The target is an anti-anti-sigma factor from Streptomyces.

Target sequence: MEVLAYRADGAVAVEIPGVIDFHQRRDVLETLLGHLRACEEPELVVHLHDCLVTSTALDILCELHSAATEHAVAVRVMVPPLAVKVFTVTGLEHLLNVRPTEQAGRV

Starting nanobody, numbered sequentially along the chain: QVQLQESGGGLVQPGGSLRLSCAASGFTLYIIAMGWFRQAPGKEREFVAASILFGGITNYADSVKGRFTISTDNAKNTVYLQMNSLNSGDTAVYYCAALLEDYDSEGNYVLEAYWGQGTQVTVSS

Predicted starting complex, target first:
């Protein structure tokens, strides 16, 4: 999976272009944890560009959140509007500071 | 048909406790998460608590942390909400929600949310 990462606006941003399926779990998680460990900014932003959020993606983001808490880095997840409901039902919307990608830059 | 049946609501004094249950029934798919939401009159439905079955993760709204405990019995497809130290701000209809993993008739992966009918919790002085 091709993952783009960069610094912007006091955060490290990581772009996930496609669906995270079970076969990609280890590679995606290791990539995200690598960026977390190298993160010198107070925030790590993960952009999920595909509206299909799988149980594998949720599992990865939960592990990322746990690790980020240990490193004192805040996690924020940007998702297509149609994917927000998956985070709402699981309670992860609050935990991961989920935002739709087409929403204005404030709450 | 997937059905979520809540029970355990009622009238309680401030400082009291209630235990809510929600059982999933029908043709039950693989359940990824179960949780609770509530809606007070004139307000938007709000998140209360959820249990995500992989990883044993529980999430709570800030307003209920330390007072409410979510738990599950996976063999019964049932989620519980133990509500302690209740106050008037907890008065609401409480809804069970479940997130189920499925595959459609074409074999495409799907995550779908299901909601119960709600159970009333009233905290009155």
């Amino acid at each position: 999976m091709e993952v783009l990462a960069y610094r912007a606006d006091g955060a490290v941003a990581v772009e996930i272009p496609g669906v995270i399926d079970f076969h990609q779990r280890r590679d995606v998680l290791e990539t995200l944890l690598g960026h977390l460990r190298a993160c010198e900014e107070p925030e790590l932003v993960v952009h999920l560009h595909d509206c299909l959020v799988t149980s594998t993606a949720l599992d990865i983001l939960c592990e990322l959140h746990s690790a980020a808490t240990e490193h004192a880095v805040a996690v924020r997840v940007m998702v297509p509007p149609l994917a927000v409901k998956v985070f709402t039902v699981t309670g992860l919307e609050h935990l991961l500071n989920v935002r739709p990608t087409e929403q204005a830059g404030r709450v | 048909q997937v059905q979520l049946q809540e029970s355990g609501g009622g009238l309680v004094q401030p400082g009291g406790s209630l235990r809510l249950s929600c059982a999933a029934s029908g043709f039950t798919l693989y359940i990824i998460a179960m949780g609770w939401f509530r809606q007070a009159p004139g307000k938007e439905r709000e998140f209360v608590a959820a249990s995500i079955l992989f990883g044993g993760i529980t999430n709570y709204a800030d307003s209920v942390k330390g007072r409410f405990t979510i738990s599950t019995d996976n063999a019964k497809n049932t989620v519980y909400l133990q509500m302690n130290s209740l106050n008037s701000g907890d008065t609401a209809v409480y809804y069970c929600a479940a997130l189920l993993e499925d595959y459609d008739s074409e074999g495409n992966y799907v995550l779908e949310a299901y909601w119960g009918q709600g159970t009333q919790v009233t905290v009155s002085s």

All structures and binding effects described here are computed predictions, not measurements.

## Round 1: L111Q

The starting design is our first reference. Its L111, in CDR3, rests against the target's T54 and V86. In what direction, if any, would L111Q move predicted binding?

Downward. Q111 hydrogen-bonds to the target's V53 backbone, bonds through its own backbone to K85, and touches L52 and V86. However, binder residues I32, A33 and I52 each lose a contact, which may outweigh the gains.

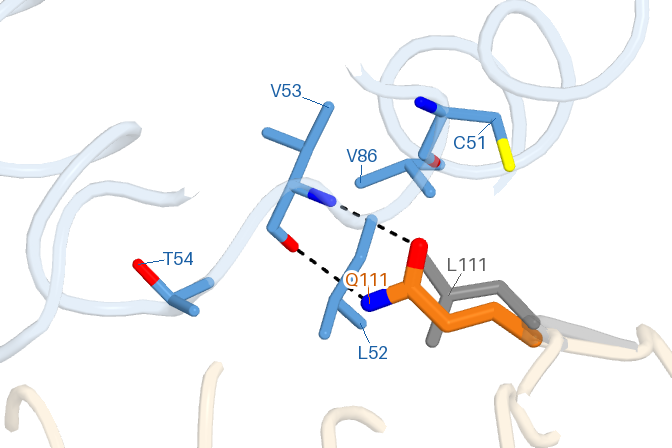
L111Q near the target's V53, T54 and V86, with the old side chain gray, the new one orange and target residues blue. These views use one predicted model apiece and draw its polar contacts as dashes; the text counts only contacts that most of the models share.

## Round 2: I32F/L99V/L111Q

The binder's I32, in CDR1, touches the target's S55, while L99 in CDR3 only grazes L58, V86, V89 and T90. What is changing both, together with L111Q, likely to do to binding?

Likely enhance it greatly, and this becomes the reference. The pose shifts: F32 spreads across the target's T54, S55, L58 and V86, V99 meets V86 and V89, and Q111 bonds to V53 and K85. Fuller coverage of this largely nonpolar patch plausibly helps, though no single swap can take the credit.

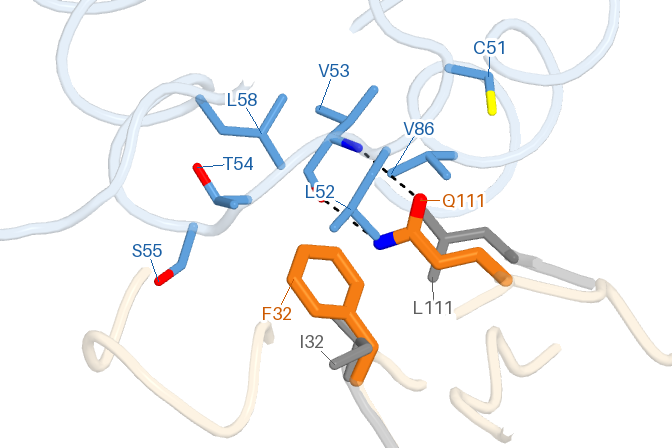
I32F and L111Q near the target's V53, T54, S55, L58 and V86.

## Round 3: A113D

The binder's A113, in CDR3, lies against the target's K85. Does A113D improve predicted binding over the reference?

No, it declines sharply, and no reliable pose emerges. Aspartate might seem a natural partner for lysine, but its charge may be poorly tolerated so near the target's nonpolar V89.

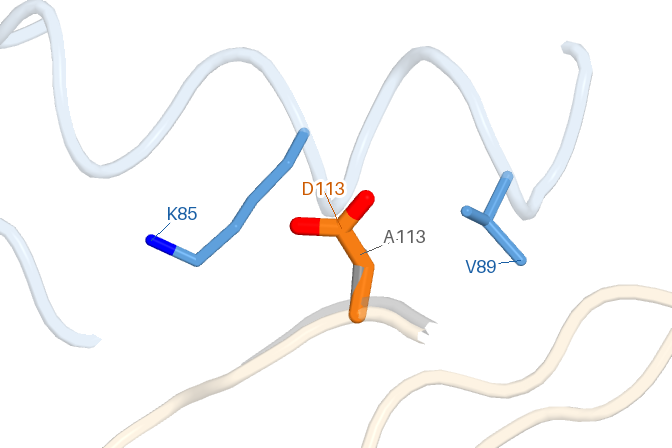
A113D near the target's K85 and V89.

## Round 4: I57V

In CDR2, the binder's I57 touches the target's D59. Is I57V a help, a hindrance or neither for predicted binding?

Neither, really, so the reference stays. The shorter valine keeps no consistent contact, suggesting that this one contributes little.

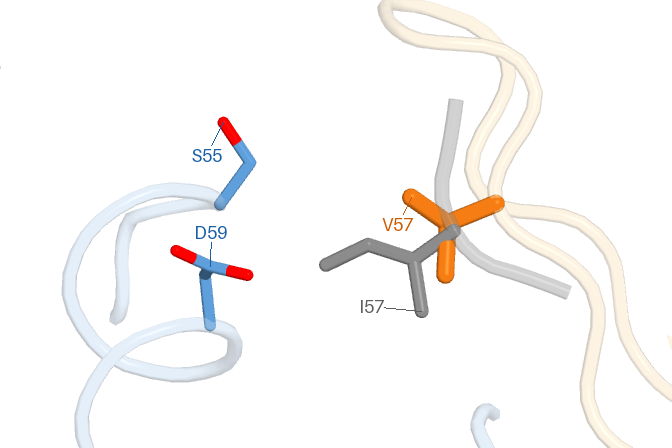
I57V near the target's S55 and D59.

## Round 5: E101I/Y109L/Q111N

In CDR3, E101 skims the target's L52 and V53, Y109 leans on L52, and Q111 contacts L52, V53, K85 and V86. Does E101I/Y109L/Q111N compromise recognition?

Yes, recognition is predicted to suffer. I101 gains contact with the target's L52, but L109 hardly reaches it. N111 keeps both hydrogen bonds yet no longer packs against L52 and V53, so the shorter side chains may cover this loop less well.

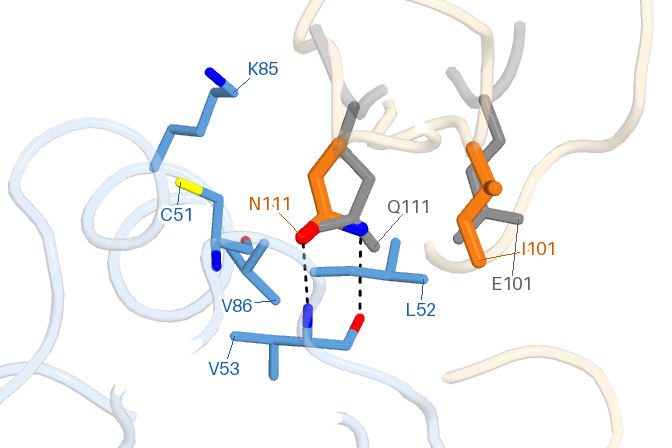
Q111N and E101I near the target's L52, V53, K85 and V86.

## Round 6: N59E

The binder's N59, in CDR2, hydrogen-bonds to the target's backbone at T90 and G91. Does binding get worse or better with N59E?

Much worse, most likely, with no dependable pose. Asparagine can donate hydrogen bonds to backbone carbonyls, whereas charged glutamate cannot and may be repelled by them.

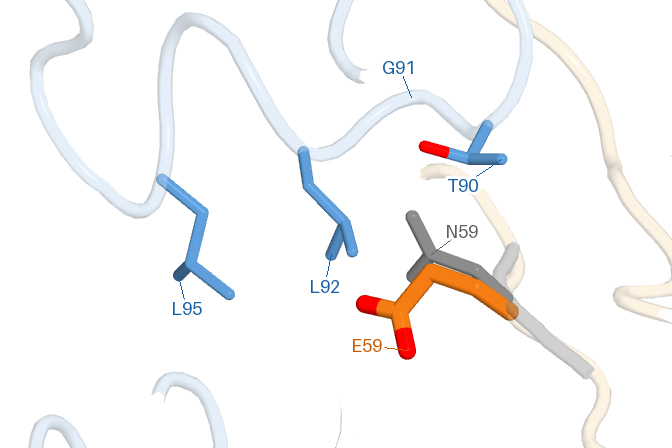
N59E near the target's T90, G91 and L92.

## Round 7: I52V

The binder's I52, also in CDR2, sits against the target's L58 and T90. Which way, if any, would I52V move predicted binding?

Upward, making this the new reference. V52 only brushes the target's S55, L58 and T90, so the contacts do not explain the gain. Perhaps the smaller side chain eases crowding.

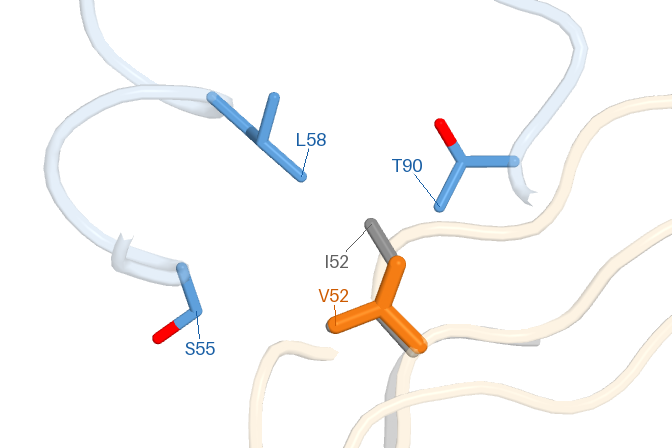
I52V near the target's S55, L58 and T90.

## Round 8: V99W

The binder's V99 nestles against the target's V86 and V89. What is V99W likely to do to binding?

Likely diminish it severely, and no convincing pose is found. Tryptophan's double ring is probably too large for the space against this helix.

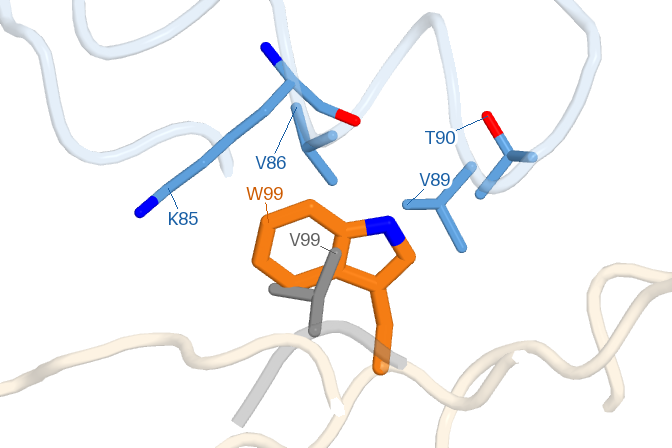
V99W near the target's V86, V89 and T90.

## Round 9: F32Y/I57S/Y109K

The binder's F32 covers the target's T54, S55, L58 and V86, I57 now touches L58 and D59, and Y109 meets L52. Does F32Y/I57S/Y109K improve predicted binding?

No, it declines. Y32 keeps the ring's contacts and adds hydrogen bonds to the target's backbone from V53 to S55, K109 still meets L52, and S57 scarcely reaches D59. Burying polar groups or losing packing could outweigh the new bonds, but the effects cannot be separated.

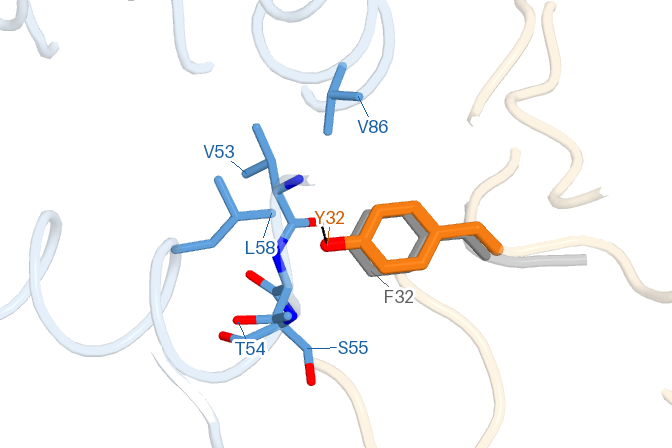
F32Y near the target's V53, T54, S55, L58 and V86.

## Round 10: G55Q/Y109R/A113L

The binder's G55, in CDR2, grazes the target's S55, while Y109 touches L52 and A113 touches K85. Is G55Q/Y109R/A113L a help, a hindrance or neither?

A hindrance, by prediction. Q55 settles against the target's S55, R109 retains L52, and L113 reaches both K85 and V89. However, the binder's E112 loses its salt bridge to K85, which may explain the decline.

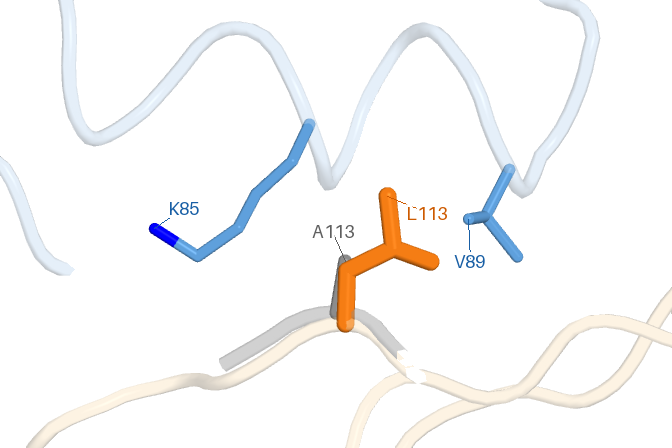
A113L near the target's K85 and V89.

## Round 11: A50N

The binder's A50, in CDR2, sits against the target's T90. Does A50N compromise recognition?

Yes, badly in the prediction, which yields no reliable pose. A space suited to a methyl group probably cannot take a larger, polar amide.

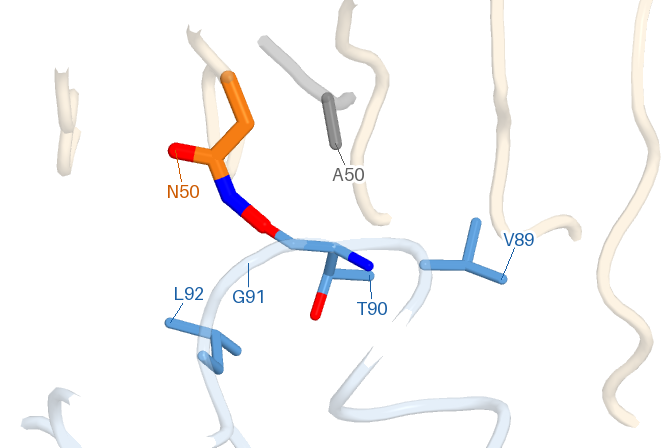
A50N near the target's V89, T90 and G91.

## Round 12: Q111V

The binder's Q111 lies along the target's L52, V53 and V86, with hydrogen bonds to V53 and K85. Does binding get worse or better with Q111V?

Far worse, most likely. V111 keeps its backbone bond to the target's K85 and touches L82, but gives up L52, V53 and V86. Valine seems too short to span the site, and its side chain cannot hydrogen-bond.

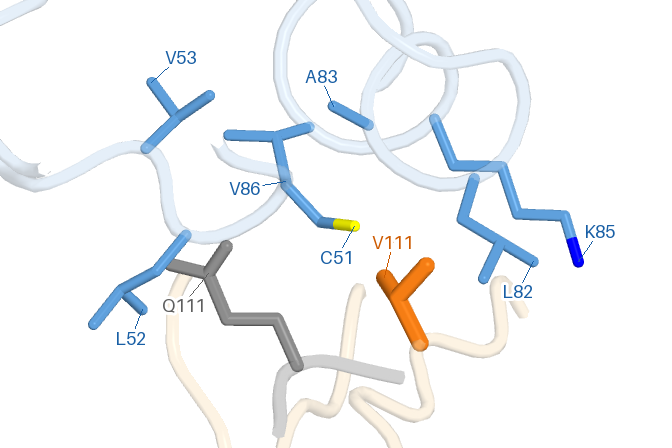
Q111V near the target's L52, V53, L82, K85 and V86.

## Round 13: A33L

In CDR1, the binder's A33 just brushes the target's T90. In what direction, if any, would A33L move predicted binding?

Steeply downward. L33 gains no firmer contact, and the pose shifts. Binder residues I57 and N59 find new contacts, but framework F37 loses the target's V89, and F47 loses T90 and G91. The extra bulk may lever the framework away.

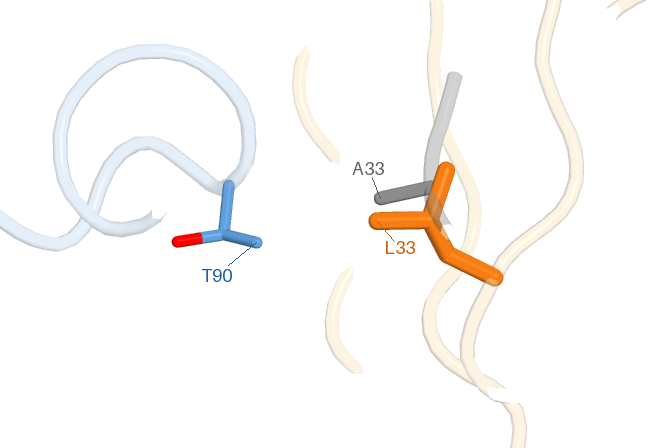
A33L near the target's T90.

## Round 14: F54R

The binder's F54, in CDR2, has no lasting target contact in the reference. What is F54R likely to do to binding?

Likely little or nothing, and the reference stands. R54 only skims the target's S55, suggesting a position outside the core interface.

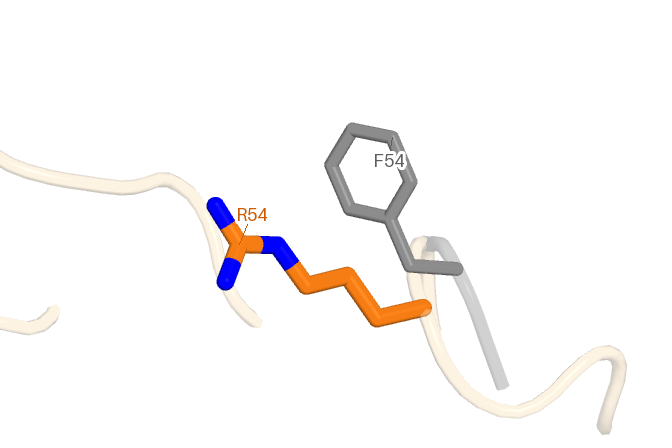
F54R, with no target residue close enough to be drawn.

## Round 15: N59H/V99L/E101M

The binder's N59 bonds to the target's T90 and G91, V99 touches V86 and V89, and E101 grazes L52 and V53. Does N59H/V99L/E101M improve predicted binding?

No, it falls a long way. H59 keeps the bond to the target's G91 but not T90. L99 adds K85 and M101 meets L52, while the binder's A97 loses V89. The missing bond and crowding at position 99 are both plausible causes.

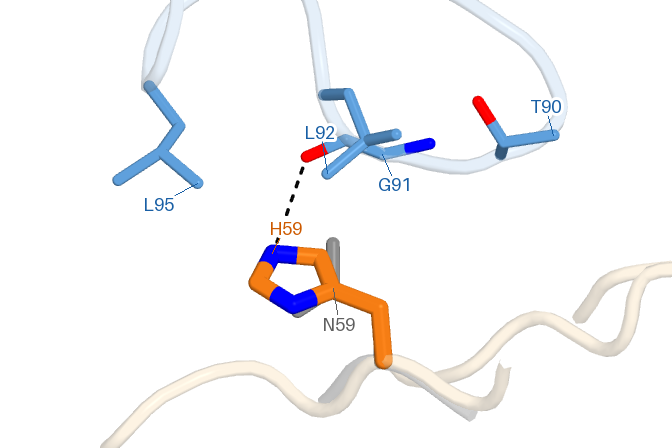
N59H near the target's T90, G91 and L92.

## Round 16: F32Y/Y109I/Q111Y

The binder's F32 and Q111 both touch the target's V86, with F32 also covering T54, S55 and L58, and Q111 and Y109 meeting L52. Is F32Y/Y109I/Q111Y a help, a hindrance or neither?

A major predicted hindrance. Both new tyrosines bond to the target's V53 backbone, and I109 touches C51 and L52. Yet Y32 loses T54 and S55, and Y111 no longer packs against L52 or V53. The two rings may be competing for space.

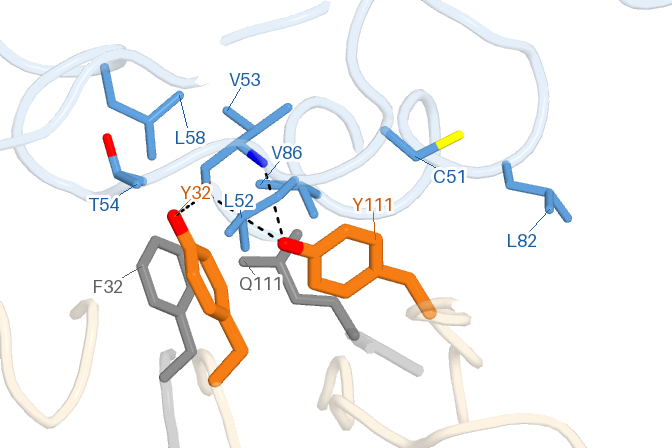
Q111Y and F32Y near the target's V53, T54, L58 and V86.

## Round 17: A50G/G55Q/Y109R

The binder's A50 rests on the target's T90, G55 grazes S55, and Y109 touches L52. Does A50G/G55Q/Y109R compromise recognition?

Yes, predicted recognition weakens. G50 hardly reaches the target's V89 and T90, while Q55 meets S55 and R109 meets L52. The binder's E112 loses its bridge to K85 as in round 10, hinting that the shared G55Q or Y109R disturbs it.

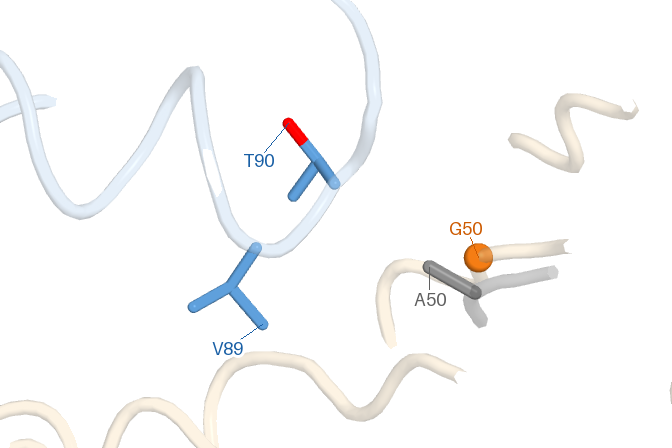
A50G near the target's V89 and T90.

## What the predictions favor

The best design is the round 7 reference, I32F/I52V/L99V/L111Q, with a confidently modelled interface and far better predicted binding than the start.

Final sequence: QVQLQESGGGLVQPGGSLRLSCAASGFTLYIFAMGWFRQAPGKEREFVAASVLFGGITNYADSVKGRFTISTDNAKNTVYLQMNSLNSGDTAVYYCAAVLEDYDSEGNYVQEAYWGQGTQVTVSS

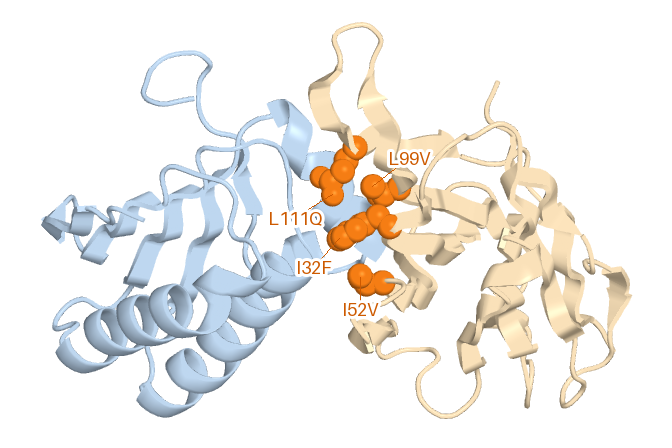
The whole final complex, with the target pale blue, the binder pale orange and side chains that differ from the start as orange spheres.

The predictions favor close nonpolar packing on the target's L58 and V86 to T90. The binder supplies an aromatic F32, framework rings F37 and F47, and small side chains at 33, 50, 52, 97 and 99.

Polar anchors flank this patch. The binder's N59 suits the target's backbone at T90 and G91, Q111 spans from V53 to K85, and E112 pairs with K85. Glutamine's value at 111 depends on its surroundings, since it lowered predicted binding when introduced alone.

Binder positions 54 and 57 appear more forgiving. The predictions argue against added bulk at 33, 50 or 99, negative charge at 59 or 113, and a short nonpolar residue at 111. Extra hydrogen bonds are no guarantee of better predicted binding when packing is lost elsewhere.